The target is a DUF3168 domain-containing protein from Roseibium, and the sequence shown may be just one domain of it. The binding site spans several strands and the loops beside them.

Target sequence: MSGPSAELALRKALLARLNGSGVLSAQMGPEGICDVPARGQAFPFLSLEALGSKPLLSDPSEGLVHDLRLQVLSRAPSRDEVLTLMEEASGQILDGALTLDGHHLVGLQLSGRSTALMRDGRTFRGVIELRAVTEPLV

Starting design, a minibinder of 63 residues: DPDMPYEYTAEVKGRRLVLNFRDESEYIYASYRIDKAIAEGDYERALELYEKYKAFLEEEARQ

The target's strands supply Val65, His104, Val106, Gln109, Arg131, Val133 and Glu135, and its loops supply Leu56, Leu57, Ser58, Glu62 and Gly63. The binder meets this mixed greasy and charged surface with two helices. The first presents Ser25, Glu26, Tyr29, Tyr32 and Arg33, and the second presents Lys52, Tyr53 and Phe56.

All structures and binding outcomes here come from computation, and none has been measured. Each mutant is compared with the parent, meaning the best design so far, and every swap is made in the binder.

The Ser25→Ala mutant, altered in the first helix, performs about as well as the parent in silico. Serine rests against target Val65, and alanine does the same, which suggests that the hydroxyl adds little to this nonpolar contact. Elsewhere, binder Asp23 gains a salt bridge to target Arg131, while binder Lys52 loses one to target Asp59. The parent keeps its serine.

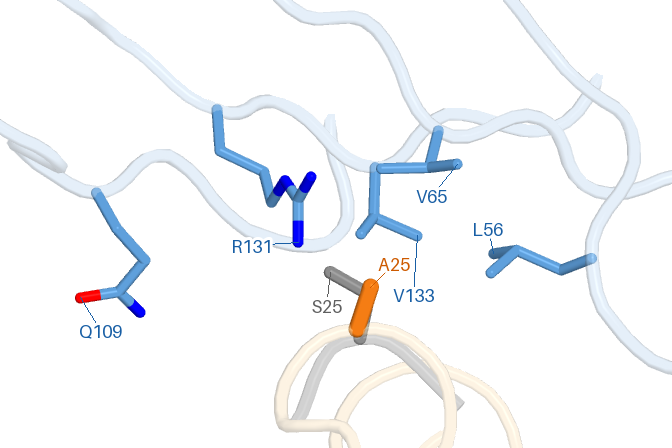
Ser25→Ala near target Val65, Gln109 and Val133, with the old side chain in gray, the new one in orange and target residues in blue. In every panel, a dashed line is a polar contact in that particular model; some don't hold up in repeat predictions, and the text doesn't count them.

Phe56→Ile, in the second helix, underperforms the parent by a wide margin in silico. The phenylalanine lies against Leu57 and Ser58 of the target loop, whereas the mutant cannot be placed on the target with confidence. Isoleucine is also hydrophobic, but it is shorter and branches close to the backbone, so it may be unable to replace the reach and flat face of a ring.

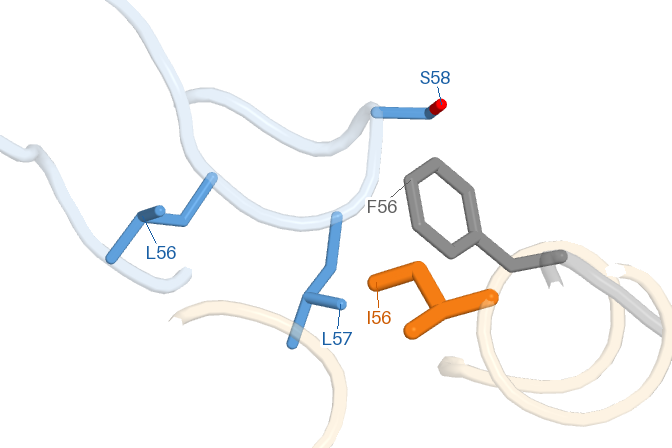
Phe56→Ile beside target Leu56, Leu57 and Ser58, with the mutant laid onto the parent's pose.

With Glu26→Asn in the first helix, the mutant outperforms the parent in silico. Glutamate only leans on target Leu57. Asparagine keeps that contact and adds a hydrogen bond to the backbone of the same residue, although binder Phe56 loses touch with target Ser58. A short, neutral amide can both donate and accept hydrogen bonds, and it probably suits this loop better than a charge held against a leucine. This mutant becomes the parent.

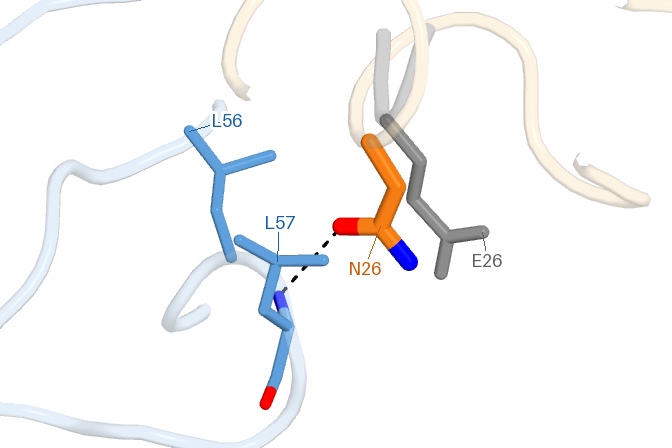
Glu26→Asn next to target Leu56 and Leu57.

Asn26→Gly falls far below the new parent in silico. With no side chain, the position gives up its hydrogen bond and only grazes target Leu56 and Leu57. Binder Tyr29 also moves a hydrogen bond from the side chain of target Glu62 to its backbone. Small gains at binder Asp23 and Phe56 do not compensate. The lost grip on the loop is a likely cause, and glycine's flexibility may also loosen the helix.

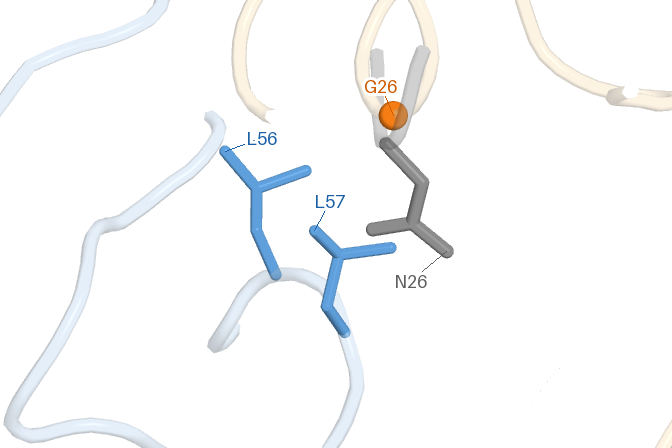
Asn26→Gly alongside target Leu56 and Leu57.

The swap Tyr29→His underperforms severely in silico, and no reliable bound arrangement emerges. In the parent, this first-helix tyrosine sits at the center of the interface, touching target Leu56, Leu57, Glu62, Gly63, Val133 and Glu135. It also forms hydrogen bonds to Glu62 and the backbone of Gly63. Histidine is smaller and more polar, and presumably cannot fill the same space while reaching those partners.

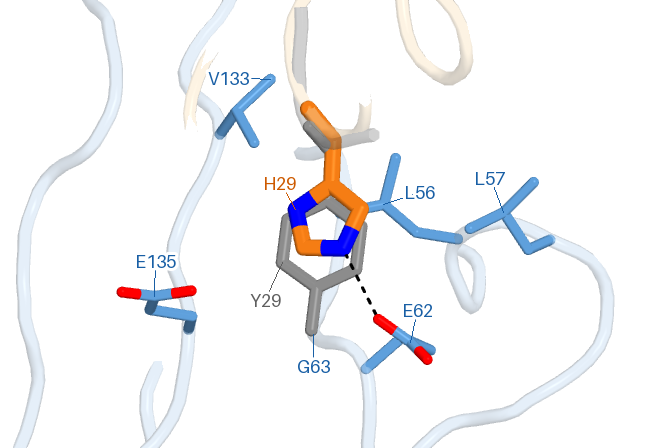
Tyr29→His among target Leu56, Leu57, Glu62, Gly63, Val133 and Glu135.

Together, Arg33→Lys and Phe56→Tyr outperform the parent in silico. Arginine at position 33 pairs with target Glu62, whereas lysine forms its salt bridge with target Glu135, which binder Tyr29 no longer packs against. At position 56, tyrosine preserves the aromatic contact with target Leu57. The new pairing may spread the binder's positive charges more usefully, since Lys52 already serves Glu62, but neither swap can be credited on its own. Both pass into the parent, joining Asn26.

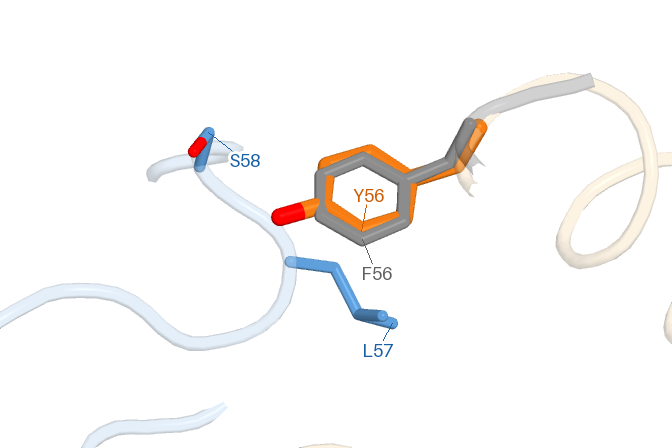
Phe56→Tyr beside target Leu57 and Ser58.

A mutant carrying Tyr32→His and Tyr56→Arg underperforms in silico. In the first helix, Tyr32 covers target His104, Val106 and Glu135 and forms a hydrogen bond to Glu135. Histidine retains all of this except the contact with His104. Arginine at position 56 trades the packing on target Leu57 for a salt bridge to target Asp59, and binder Tyr53 gains a hydrogen bond to target Glu62. The added polar contacts appear not to repay the lost packing, though this mutant cannot show which swap is responsible.

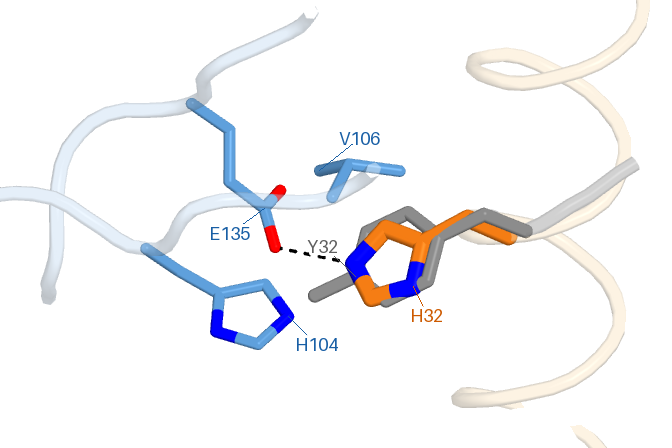
Tyr32→His facing target His104, Val106 and Glu135.

In silico, Tyr56→Leu also underperforms the parent. Where the tyrosine ring sits against target Leu57, the binder's new leucine makes only glancing contact with that residue and with target Asp59. Binder Lys52 picks up a salt bridge to Asp59, and binder Tyr53 engages target Glu62, but these are not enough. As with isoleucine, hydrophobicity alone seems a poor substitute for the shape of an aromatic ring.

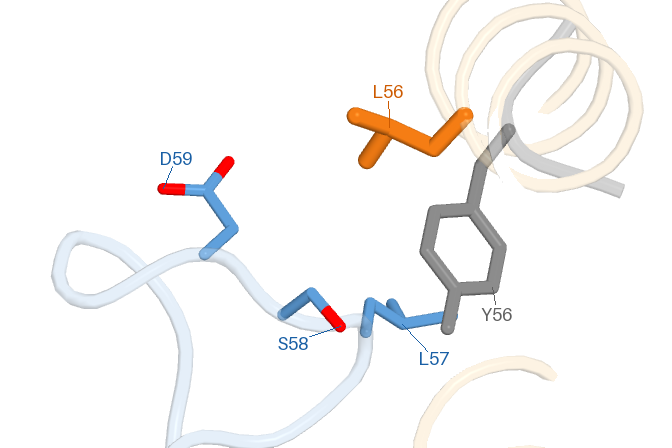
Tyr56→Leu near target Leu57, Ser58 and Asp59.

Combining Phe21→Leu with Glu24→Leu gives a mutant that underperforms heavily in silico. Phe21, in the binder's second strand, only brushes target Leu57, and its replacement has no lasting contact with the target. Glu24, in the first helix, forms a hydrogen bond to target Gln109 that a leucine side chain cannot make. Binder Lys52 and Tyr53 gain the same contacts as in the previous mutant. These modest changes do not readily explain so large a drop. Phe21 might help support the binder's own fold, but the two effects cannot be separated.

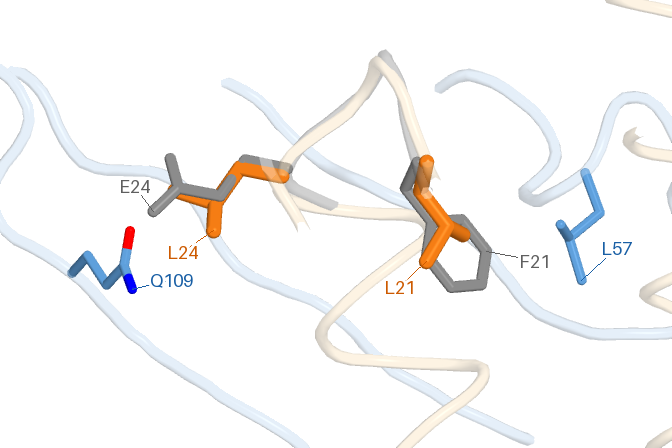
Phe21→Leu and Glu24→Leu with target Leu57 and Gln109.

Asn26→Ile underperforms the parent in silico. Isoleucine packs against target Leu56, giving up both the contact with Leu57 and the hydrogen bond to its backbone. Its neighbors shift too: binder Tyr53 leaves Leu57, and binder Tyr29 exchanges its hydrogen bonds to target Glu62 and Gly63 for one to the Glu62 backbone. Seen beside glutamate and glycine, this result suggests that position 26 is best served by a compact polar group that can bond to the loop backbone.

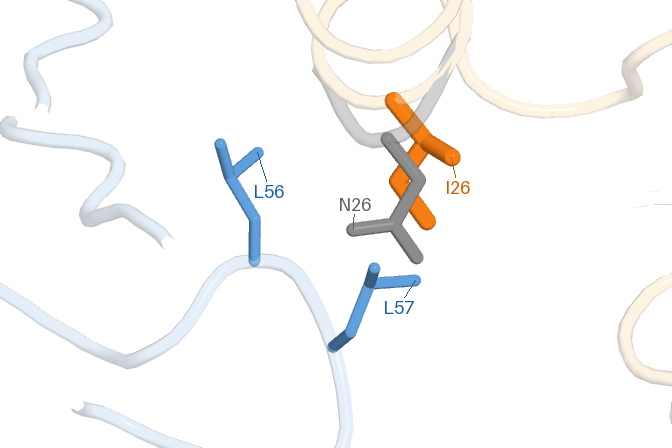
Asn26→Ile against target Leu56 and Leu57.

The Tyr32→Ile mutant trails far behind the parent in silico. Isoleucine still touches target Val106, but loses His104 and both the packing and the hydrogen bond at Glu135. Binder Tyr29 takes up a hydrogen bond to Glu135 and lets go of target Gly63. New salt bridges link binder Asp23 to target Lys54 and binder Glu24 to target Arg131. The pattern suggests a binder that has shifted, having lost a ring able to cover the strands and bond to their glutamate.

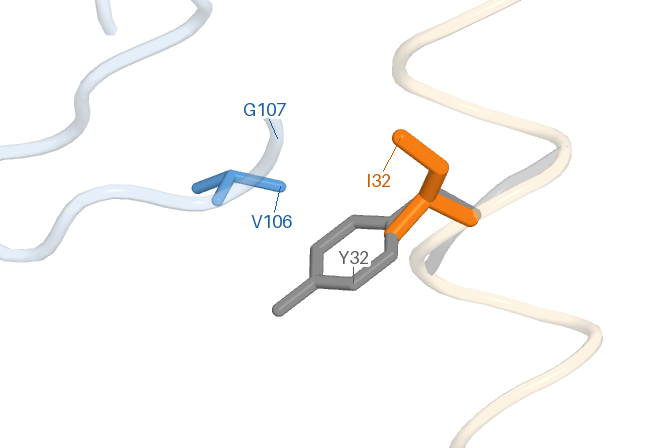
Tyr32→Ile near target Val106 and Gly107, with the parent laid onto the mutant's pose.

Reversing a charge with Glu24→Lys makes the design underperform sharply in silico. The hydrogen bond to target Gln109 disappears, and the lysine scarcely reaches that residue. Binder Tyr29 gains contact with target Glu135, and binder Tyr32 gains a hydrogen bond to target His104, so the contacts alone hardly account for the size of the loss. One possibility is that a positive charge is unwelcome in the neighborhood of target Arg131.

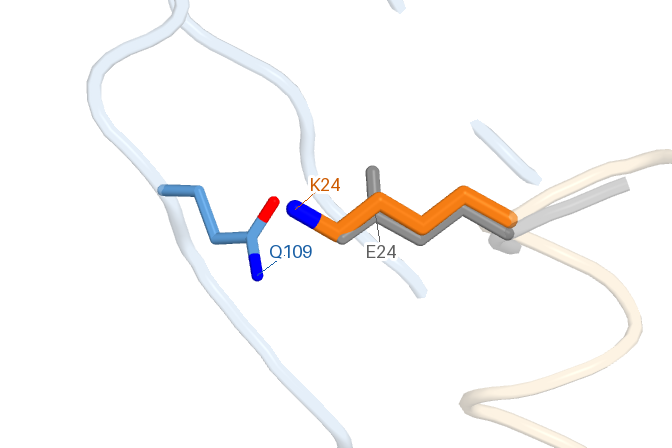
Glu24→Lys opposite target Gln109.

Lys52→Leu, in the second helix, underperforms in silico. The lysine forms a salt bridge with target Glu62, while leucine finds no stable partner on the target. Since the parent's Lys33 pairs with target Glu135, this swap removes the only salt bridge to Glu62. The acidic loop appears to favor a long, positively charged side chain here.

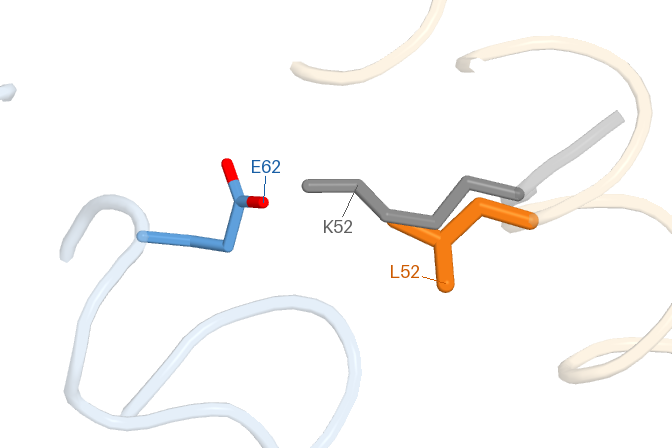
Lys52→Leu opposite target Glu62.

Glu24→His leaves performance in silico essentially unchanged. Like lysine, histidine loses the hydrogen bond to target Gln109 and makes only fleeting contact with it. That bond therefore seems dispensable, and its loss is unlikely to explain the earlier drops involving this position. Histidine is polar and mostly uncharged at neutral pH, which fits the idea that lysine's charge is the difficulty. The parent retains Glu24.

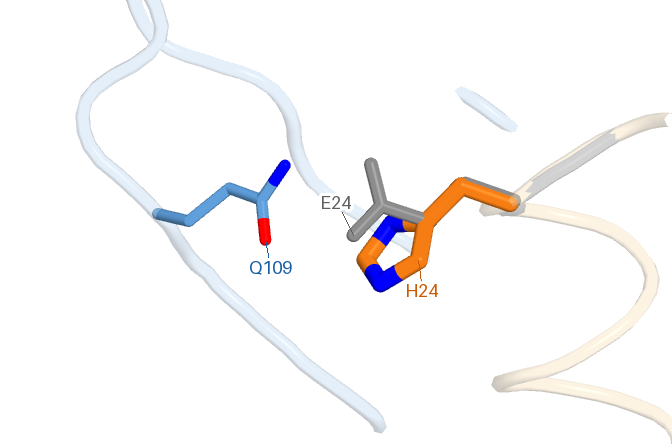
Glu24→His beside target Gln109.

Trimming the first helix's lysine with Lys33→Ala yields a mutant that greatly underperforms in silico. The salt bridge to target Glu135 is gone, and alanine makes no consistent contact with the target. Binder Tyr29 also slips from target Gly63, gaining contact with Glu135 and a hydrogen bond to the backbone of target Glu62. A new salt bridge from binder Lys52 to target Asp59 does not make up the difference. Lys33 probably both offsets the site's negative charge and helps hold the helix in position.

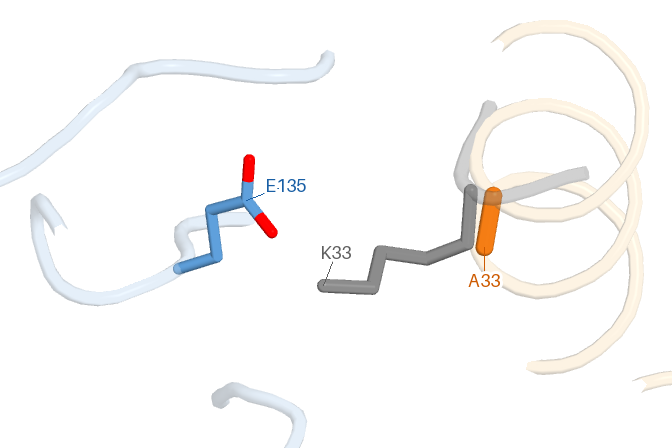
Lys33→Ala opposite target Glu135.

When Tyr29→Arg is paired with Tyr56→Val, the mutant underperforms drastically in silico, and its position on the target is uncertain. Tyr29's central packing and hydrogen bonds are put at risk along with Tyr56's contact with target Leu57. Arginine could in principle pair with the nearby glutamates, but is probably a poor match for target Leu56, Leu57 and Val133. Valine is short and branched, like the isoleucine tried at position 56. Either swap, or both, could be the cause.

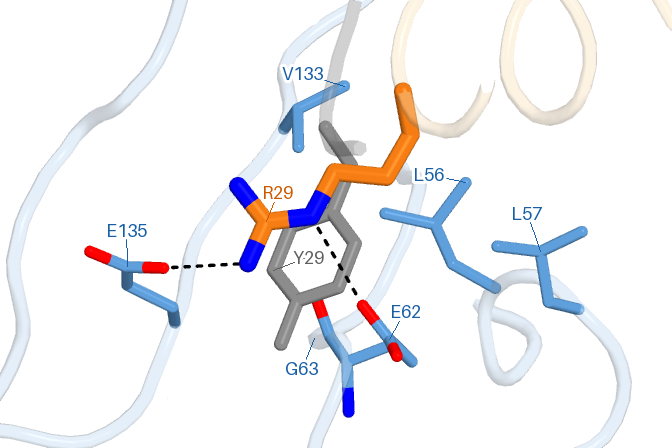
Tyr29→Arg amid target Leu56, Leu57, Glu62, Gly63, Val133 and Glu135.

On its own, Tyr56→Arg underperforms the parent in silico. The arginine lies against target Asp59, forms a salt bridge with it and makes a hydrogen bond to the backbone of target Leu57, but the ring's packing on Leu57 is lost. Exposed polar contacts compete with water and may be worth less than covering a leucine. This swap is thus enough to lower performance without the Tyr32→His that accompanied it earlier.

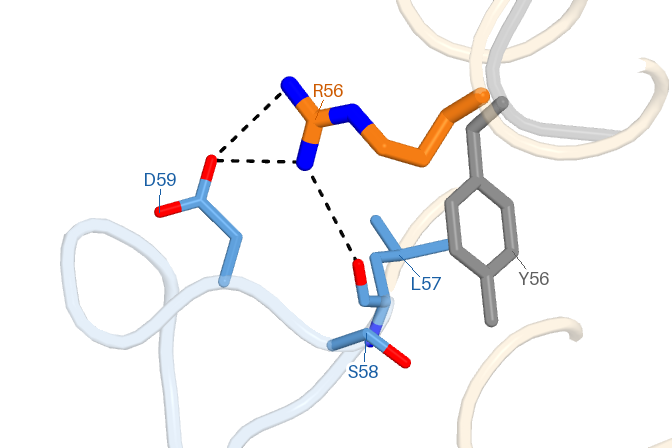
Tyr56→Arg near target Leu57, Ser58 and Asp59.

The best design overall carries Glu26→Asn, Arg33→Lys and Phe56→Tyr. It far outperforms the starting design in silico, and its interface is predicted with confidence.

Final sequence: DPDMPYEYTAEVKGRRLVLNFRDESNYIYASYKIDKAIAEGDYERALELYEKYKAYLEEEARQ

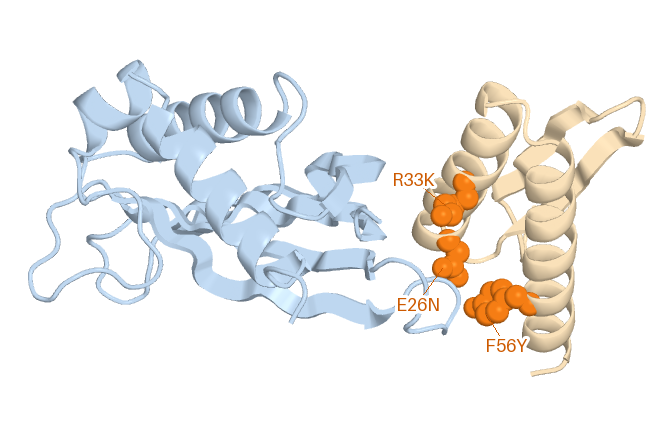
The whole final complex, with the target in pale blue, the binder in pale orange and the side chains that differ from the start as orange spheres.

Against this target, the predictions favor an interface built on aromatic rings. Binder Tyr29 fills the center, between the target's Leu56–Gly63 loop and Val133, while binder Tyr32 covers target His104 and Val106 and bonds to Glu135. Position 56 does best with an aromatic ring on target Leu57. Binder Tyr53 also touches that leucine, though no mutant tests it. Position 26 favors asparagine, which bonds to the Leu57 backbone. Around this core, positive side chains at binder positions 33 and 52 pair with target Glu135 and Glu62, respectively. There is some freedom at the edge, where position 25 accepts serine or alanine and position 24 accepts glutamate or histidine.

The same predictions argue against histidine at position 29, aliphatic side chains at 32 or 56, glycine or isoleucine at 26, lysine at 24, and uncharged replacements for Lys33 or Lys52. They also discourage giving up the ring on target Leu57 for a salt bridge to Asp59.